Mutational analysis of an antibody Fv designed against a YCII-related protein

The target is a YCII-related domain-containing protein from Nitrososphaerota.

Target sequence: MTEFIVLYNAPKSAQDKCKDMSPDEMSKMMEAWMKWAENCGEHLVDMGSILGNGKHLDTSGSTSSSSEVGGYSIMQADNVAKVEELLKENPHLKMGDGFHIEIHEKMPLPKC

Starting Fv, numbered sequentially along each chain: VH: EVQLVQSGAEVKKPGASVKVSCKASGYDDDALLAHWVRQAPGQGLEWMGRITPDSGKTNYAQKFQGRVTMTRDTSISTAYMELSRLRSDDTAVYYCARLSVFYWGQGTLVTVSS VL: QSVLTQPPSVSEAPRQRVTISCSGSSSLSGYFIVHWYQQLPGKAPKLLIYYDDNRLAGVSDRFSGSKSGTSASLAISGLQSEDEADYYCAALDMNRKIAVFGGGTKLTVL

This is the structural model for those sequences.
């Protein structure tokens, strides 16, 4: 099976939204993620992590990241269509406007 | 307010089985994911496993694999934990809990003695 | 086998500050969420801190949680005699779909 990097994106203004959740809301969200992970079975290689404190680094130096990436997972399947099918049920897509998922195939290193 | 009410205390002999029930009331169907945790006298908390309500799928701690069975009856909002081939060191208070939603039952004392 | 290590006991004088550590073994993986529980004698555990550093409503602001990597800490400031209890950390390992409890820490206020 081919591995895919799954990136969970949210608007910067909405990334603070989770800190306003009640304990019950946070627990229901976590249960939804656990149910989704169970449904993925072997197709979910790594649930991943919440990401933050991002940096942008270029030849001019380092600044805070403007990226909307707030988390990641690692998935595997025979093709991207299967990954898309599983992700249609992912709780991230139910969080509101601007919440979206990017799926990238893990490519082999180029031969040089 | 969700309450988890467990079955009463039990006394068992070595080699027997025990089945503890945990009824959720006051109701939230989403809160049926049940974890089972035990505490031997003077000891810490020990996670035994969990059951997912929608699928009935279970994850058991390796220590209890082969001796524990977790089930549920969705029609009465009740989860069950059965522990077989009991030994004296299985004497403990057994709790059901919804760790994701932070509720614990009152505990069920199971005493295993000859 | 996943292990969370806590000191068996800690003690400190009234009105002082104490920190209870919770260290995870390398066998824990993936998304690692820590909760902290207080257990009074004869009672079921009571949640204090959820998801690493969130204080449950009604819990005194003298209690705080933090986490870095596989290590977490519960801090209690302004110690009072009613804080004497057993304290447990619990970790939820989302990749393995398991929970693990620390061994517990008995807090004594001298």
């Amino acid at each position: 099976m081919t591995e895919f990097i799954v990136l969970y994106n949210a608007p910067k203004s909405a990334q603070d939204k989770c800190k306003d959740m009640s304990p019950d809301e946070m627990s229901k969200m976590m249960e939804a993620w656990m149910k989704w992970a169970e449904n993925c079975g072997e197709h979910l290689v790594d649930m991943g992590s919440i990401l933050g404190n991002g940096k942008h680094l270029d030849t001019s130096g380092s600044t805070s990241s403007s990226s909307e990436v707030g988390g990641y997972s690692i998935m595997q399947a025979d093709n991207v269509a299967k990954v898309e099918e599983l992700l249609k049920e992912n709780p991230h897509l139910k969080m509101g406007d601007g919440f979206h998922i990017e799926i990238h195939e893990k490519m082999p290193l180029p031969k040089c | 307010e969700v309450q988890l009410v467990q079955s009463g205390a039990e006394v068992k002999k070595p080699g027997a089985s025990v089945k503890v029930s945990c009824k959720a009331s006051g109701y939230d169907d989403d809160a049926l994911l049940a974890h089972w945790v035990r505490q031997a006298p003077g000891q810490g908390l020990e996670w035994m496993g969990r059951i997912t309500p929608d699928s009935g799928k279970t994850n058991y701690a390796q220590k209890f694999q082969g001796r524990v069975t977790m089930t549920r009856d969705t029609s009465i909002s009740t989860a069950y934990m059965e522990l077989s081939r009991l030994r004296s060191d299985d004497t403990a208070v057994y709790y059901c809990a919804r760790l994701s939603v932070f509720y614990w039952g009152q505990g069920t004392l199971v005493t295993v003695s000859s | 086998q996943s292990v969370l290590t806590q000191p068996p006991s800690v003690s400190e004088a009234p009105r002082q500050r104490v920190t209870i550590s919770c260290s995870g073994s390398s066998s824990l993986s993936g998304y690692f969420i820590v909760h902290w529980y207080q257990q009074l004698p004869g009672k079921a555990p009571k949640l204090l801190i959820y998801y690493d550093d969130n204080r449950l409503a009604g819990v005194s602001d003298r209690f705080s949680g933090s986490k870095s990597g596989t290590s977490a800490s519960l801090a209690i400031s302004g110690l009072q005699s009613e804080d004497e209890a057993d304290y447990y950390c619990a970790a939820l390992d989302m990749n393995r779909k398991i929970a693990v409890f620390g061994g517990g820490t008995k807090l004594t206020v001298l």

All structures and binding outcomes described here are computational predictions, and none comes from an assay.

The first variant combines VH R50W and VH K57N, and its predicted effect is neutral. Tryptophan takes over the arginine's contact with target M34, while the shorter asparagine gives up the lysine's contact with target E38. The starting design remains the parent sequence.

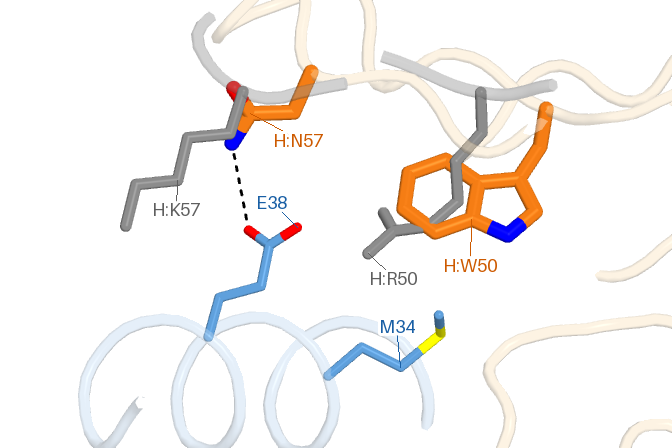
VH R50W and VH K57N with target M34 and E38, showing old side chains in gray, new ones in orange and target residues in blue. Only one of the repeated predictions is pictured each time, with dashes for its possible hydrogen bonds; the description keeps to bonds found in a majority of the models.

VH Y103N underperforms in silico and is dropped. The tyrosine only grazes target D24, and the asparagine variant cannot be placed reliably on the target, so the contacts leave the decline unexplained.

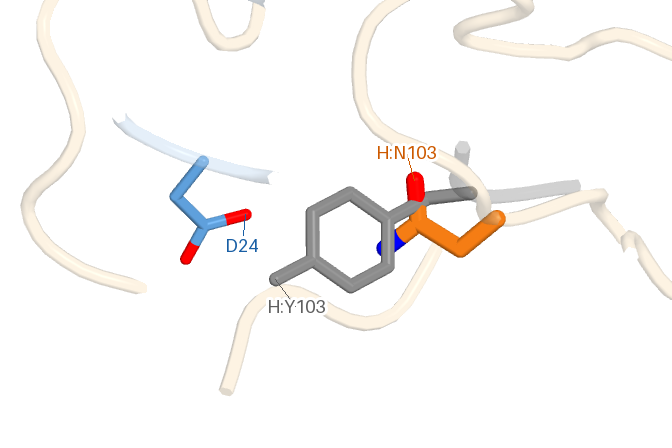
VH Y103N near target D24, with the variant superimposed on the parent's pose.

VL Y50W with VL Y51I performs about as well as the parent sequence in silico. The tyrosines together cover target P23, M26 and M30, and VL Y51 hydrogen bonds to the M26 backbone. In the variant the pose shifts, bringing the tryptophan against target S27, M30 and E31 and the isoleucine against target M30 and M34. One set of contacts appears to replace another without net benefit, and neither mutation is kept.

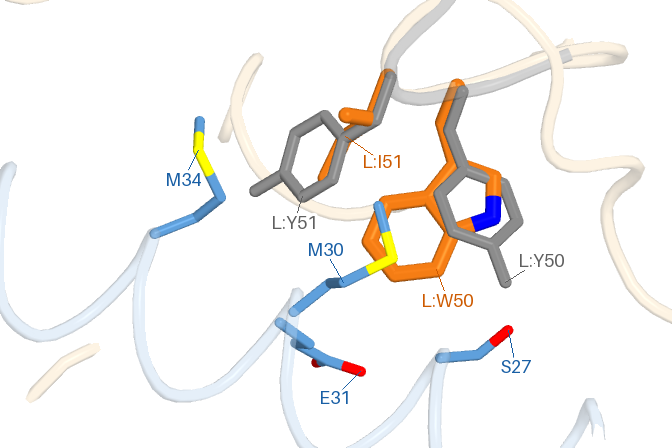
VL Y50W and VL Y51I with target S27, M30, E31 and M34, the parent overlaid on the new pose.

Pairing VH F102W with VL Y50I leaves predicted binding essentially unchanged. The larger VH ring reaches target D24 as well as P23, whereas the smaller VL side chain retains P23 but loses target M26. Elsewhere, VH R50 gains a salt bridge to target E38. Gains and losses may cancel, and the parent sequence stands.

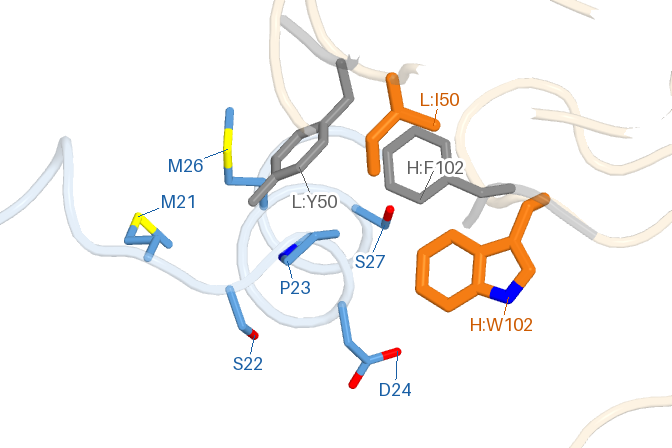
VL Y50I and VH F102W with target M21, S22, P23, D24, M26 and S27.

The variant carrying VL Y31W and VL K97L is expected to be a stronger binder. Where tyrosine only skims the target loop from G48 to I50, tryptophan lies against it, reaches target W33 and M47, and forms a backbone-to-backbone hydrogen bond with G48. Leucine keeps the lysine's contacts with target A37 and E38 and adds M34, while VH R50 gains a salt bridge to E38. Better burial of nonpolar surface is a plausible cause, although the two contributions cannot be separated. Both mutations enter the parent sequence.

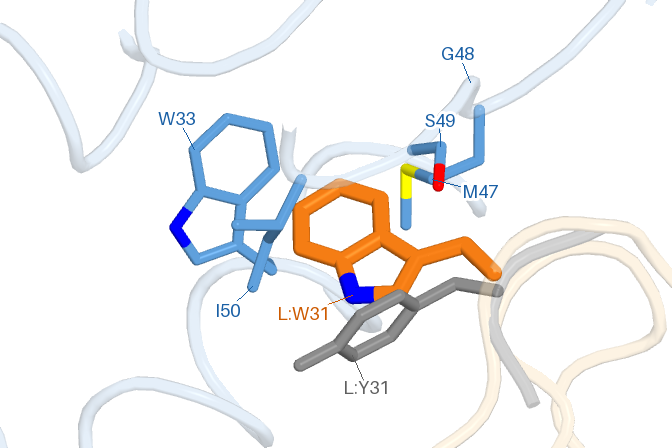
VL Y31W with target W33, M47, G48, S49 and I50.

VH Y27W with VH D29F makes no appreciable difference in silico. The tyrosine's hydrogen bond and packing with target K28 give way to a marginal tryptophan contact, and neither aspartate nor phenylalanine at VH 29 engages the target consistently. The added aromatic surface seems to find no partner, and the pair is set aside.

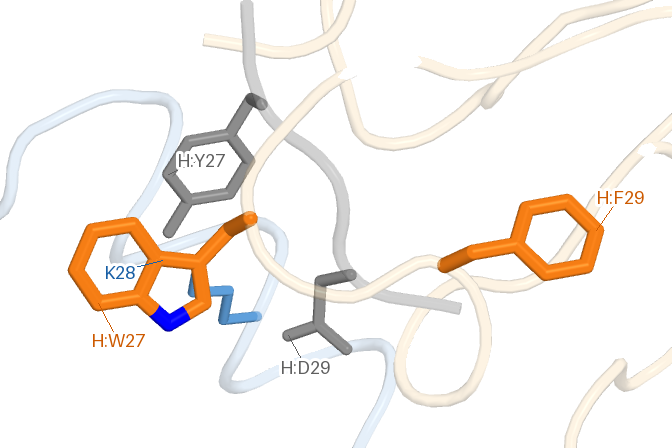
VH Y27W and VH D29F with target K28.

For VH L32Y with VH F102E, the predicted effect is negative. Leucine rests against target E31 and phenylalanine against target P23, but their replacements make only glancing contacts. The hydrogen bond from VL N95 to target D46 also disappears. Glutamate may be poorly suited to a site beside target P23 and the acidic D24, though the tyrosine could also be responsible. Neither is retained.

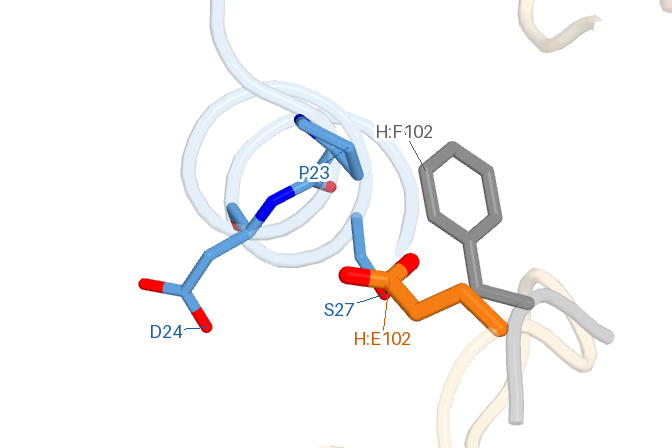
VH F102E with target P23, D24 and S27.

VH A31D with VH L33M outperforms the parent sequence in silico. Alanine has no stable target contact, whereas aspartate forms a salt bridge and a backbone hydrogen bond with target K35. Methionine preserves the leucine's interactions with target E31 and M34 and also extends to K35. Together they probably complement both the charged tip and the aliphatic stem of this lysine. Both are carried forward.

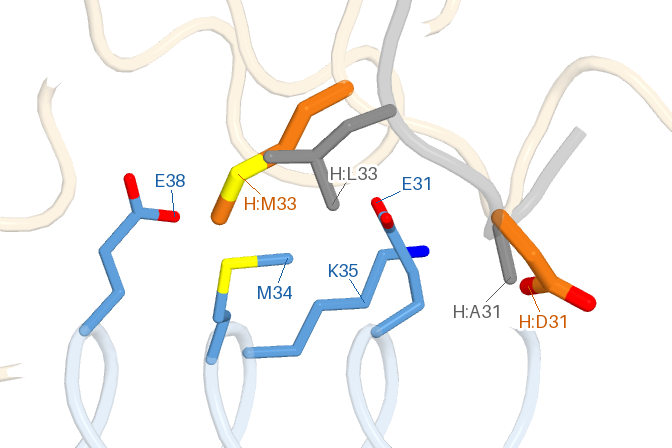
VH L33M and VH A31D with target E31, M34, K35 and E38.

The combination of VH R50G and VH F102L is expected to be a much weaker binder. Glycine removes the salt bridge to target E38, and the hydrogen bonds from VH T52 and VH S55 to that glutamate go with it. Leucine contacts target P23 more firmly than the parent's phenylalanine does. The losses around E38 are therefore the likelier cause, although neither mutation is tested alone. The variant is discarded.

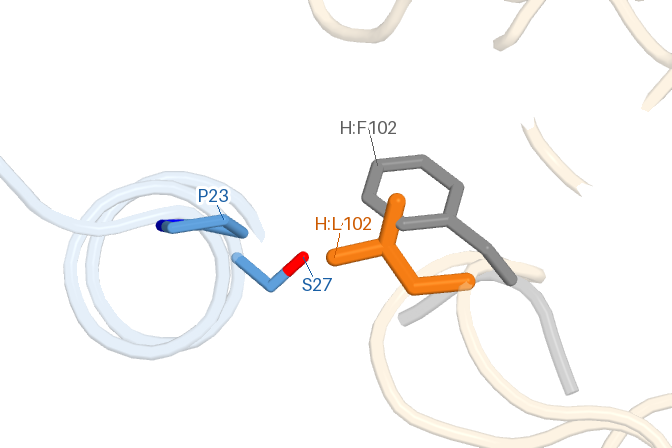
VH F102L with target P23 and S27.

The predicted effect of VH S100P is strongly positive. Serine makes a backbone hydrogen bond to target S27 and a hydrogen bond to target E31, and proline exchanges these for nonpolar contacts with target M26 and M30. In addition, VH R50 meets target M34, VL Y51 meets target C18 and VL L92 meets target M30, although VH S55 loses its bond to target E38. The compact ring probably suits the methionine-rich helix face and may also stiffen CDR-H3. This single mutation joins the parent sequence.

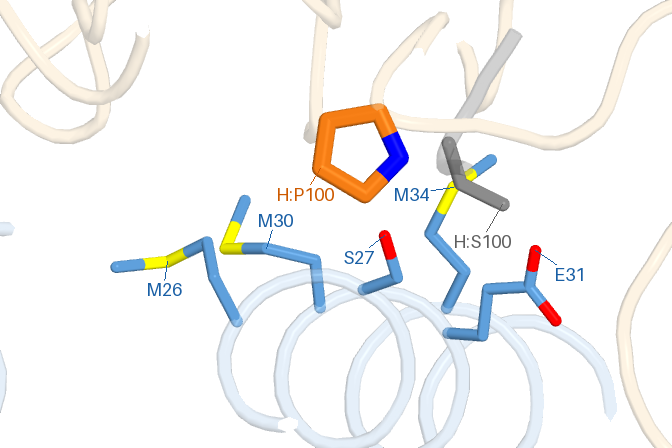
VH S100P with target M26, S27, M30, E31 and M34.

VH P100S together with VL W31F underperforms in silico. The restored serine loses target M26 and M30 and only brushes E31. Phenylalanine keeps target M47 but lacks the tryptophan's contacts with target M30 and W33. Both changes reduce coverage of the same hydrophobic patch, which likely accounts for the result, so proline and tryptophan stay.

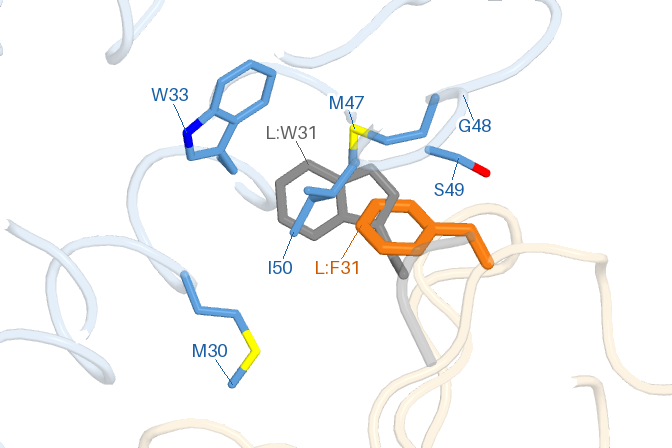
VL W31F with target M30, W33, M47, G48, S49 and I50.

VH L99H with VL W31Y has a strongly negative predicted effect and is rejected. VH 99 lies at the fringe of the interface, near target E31, as either leucine or histidine. Tyrosine forfeits the tryptophan's contacts with target M30, W33 and M47 and only skims G48 and S49. This again suggests that the larger indole matters, though histidine may separately disturb CDR-H3.

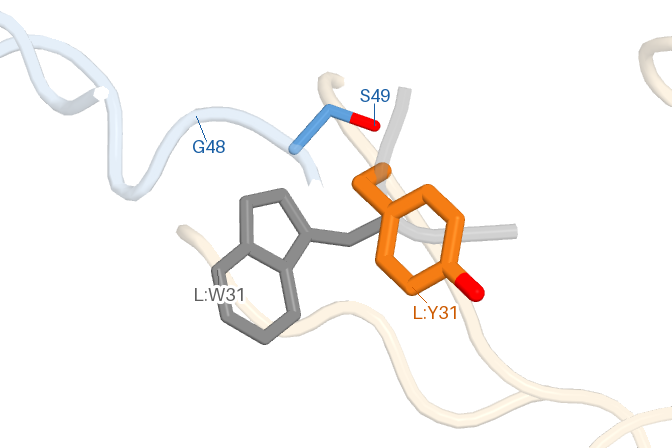
VL W31Y with target G48 and S49, the parent overlaid on the new pose.

Introducing VH D31L and VL L97H is expected to give a much weaker binder. Leucine at VH 31 loses both the salt bridge and the backbone hydrogen bond to target K35, and VH M33 also parts from that lysine. Histidine stays against target A37 and E38 but no longer reaches M34. Either the lost charge pairing or the reduced nonpolar contact could be responsible, and the parent sequence is unchanged.

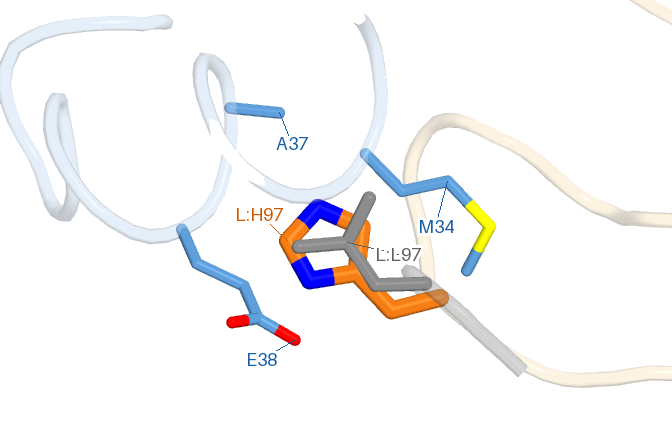
VL L97H with target M34, A37 and E38.

VL G30H with VL N95L underperforms by a wide margin in silico. Glycine sits loosely beside target G48 to I50, and histidine finds no lasting contact. Leucine loses the asparagine's hydrogen bond to the target M47 backbone and only grazes target L44, while VL W31 loses target M30. An exposed backbone probably favors a polar partner, and glycine may help shape CDR-L1. Neither mutation is adopted.

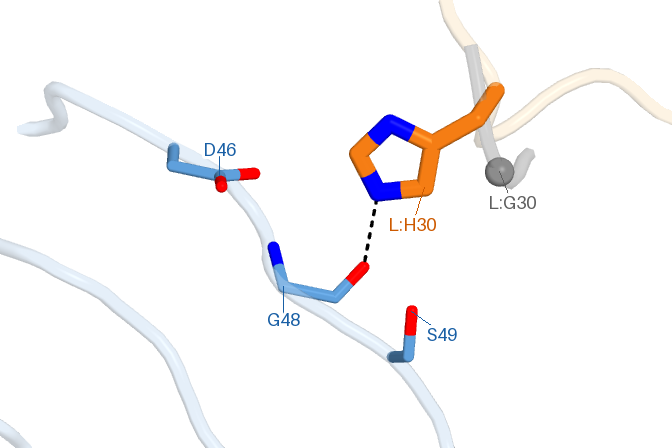
VL G30H with target D46, G48 and S49, the parent overlaid on the new pose.

For VH L32E alone, the predicted effect is negative. Leucine lies along target K28 and E31, whereas glutamate keeps only a faint contact with E31 and forms no salt bridge with K28. Lost nonpolar packing, perhaps compounded by repulsion from E31, is a reasonable explanation. Leucine is retained.

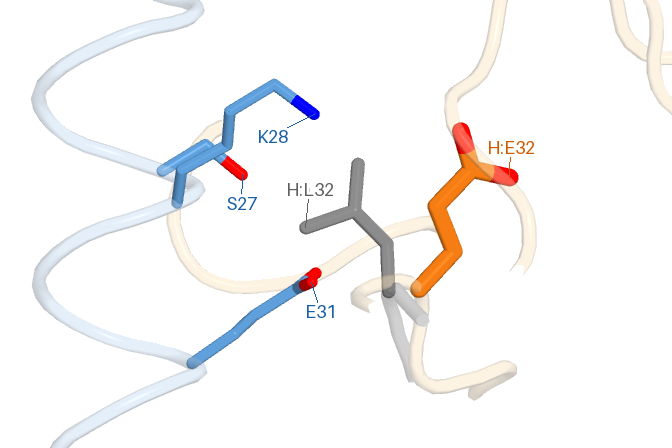
VH L32E with target S27, K28 and E31.

The variant with VL I33L and VL L97M is expected to be a far weaker binder and is not kept. Both positions retain their partners, target M30 for VL 33 and target M34, A37 and E38 for VL 97. Nearby, VL W31 exchanges target M30 for I50. The direct contacts do not explain so large a decline, but altered side-chain shape may displace the tryptophan.

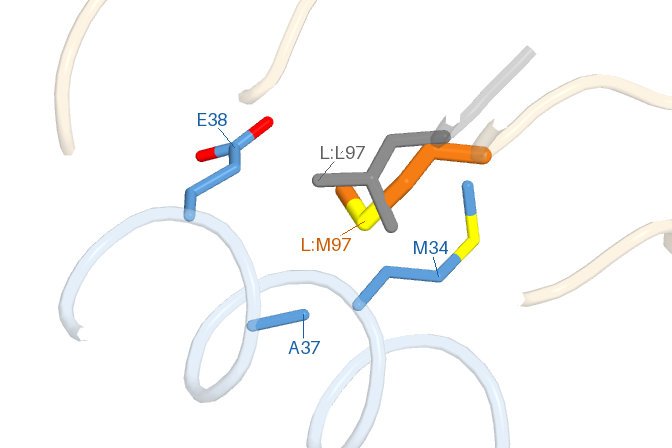
VL L97M with target M34, A37 and E38.

VH L99G with VL G30D underperforms the parent sequence in silico. Both original residues make only marginal target contacts; the new glycine remains peripheral, and the aspartate has no consistent partner. However, VL W31 loses target M30 and W33, and VH R50 loses target M34. The effect thus appears indirect, possibly through loop conformation, and both mutations are dropped.

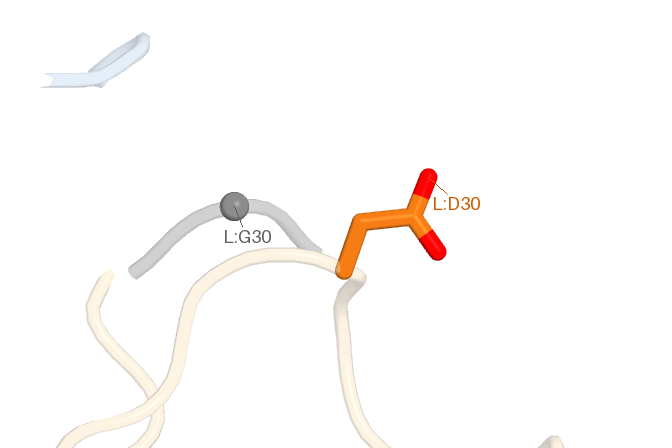
VL G30D with the parent overlaid on the new pose and no target residue near enough to draw.

VL S29I is neutral in silico. Serine has only a slight contact with target G48, and isoleucine makes no persistent contact, as might be expected at the edge of the site. VL L92 loses target M34 without evident cost, and the parent sequence is kept.

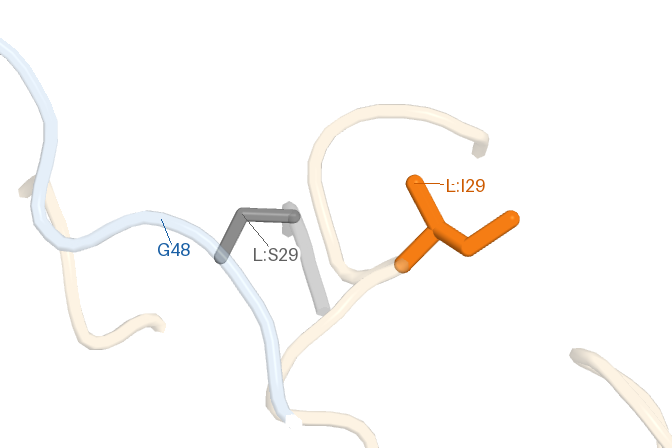
VL S29I with target G48.

The best design overall carries VH A31D, L33M and S100P together with VL Y31W and K97L. It is expected to be a much stronger binder than the starting Fv, with an interface predicted at moderate confidence.

Final sequence: VH: EVQLVQSGAEVKKPGASVKVSCKASGYDDDDLMAHWVRQAPGQGLEWMGRITPDSGKTNYAQKFQGRVTMTRDTSISTAYMELSRLRSDDTAVYYCARLPVFYWGQGTLVTVSS VL: QSVLTQPPSVSEAPRQRVTISCSGSSSLSGWFIVHWYQQLPGKAPKLLIYYDDNRLAGVSDRFSGSKSGTSASLAISGLQSEDEADYYCAALDMNRLIAVFGGGTKLTVL

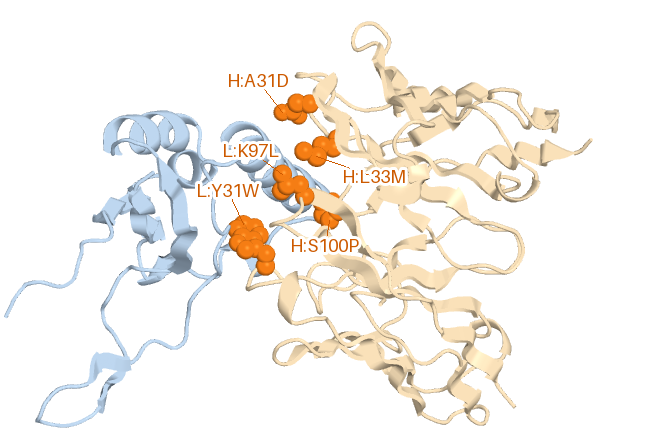
The final complex, with the target in pale blue, the Fv in pale orange and side chains that differ from the start as orange spheres.

The predictions favor a binder that covers the hydrophobic surface formed by target M26, M30, W33, M34 and M47 with closely fitting nonpolar side chains. Proline at VH 100 has the clearest support, as the only improvement isolated by a single mutation. Paired mutations support a large indole at VL 31, leucine at VL 97 and methionine at VH 33. At the margin, the predictions favor leucine at VH 32 and tyrosine at VH 103, and the better variants keep an aromatic ring at VH 102 near target P23.

Around this patch, the favored polar groups have specific partners: aspartate at VH 31 for target K35, arginine at VH 50 for target E38, and asparagine at VL 95 for the target M47 backbone. Tryptophan is tolerated at VH 50 in a paired variant of the starting design, where the salt bridge is absent. The predictions argue against glutamate at VH 32 or VH 102, glycine at VH 50, smaller rings at VL 31, and replacement of VL G30 or VH L99, although all but the first of these rest on paired mutations. Added bulk at peripheral positions brings no predicted gain, and even conservative exchanges beside target M30 and M34 can carry a large predicted cost.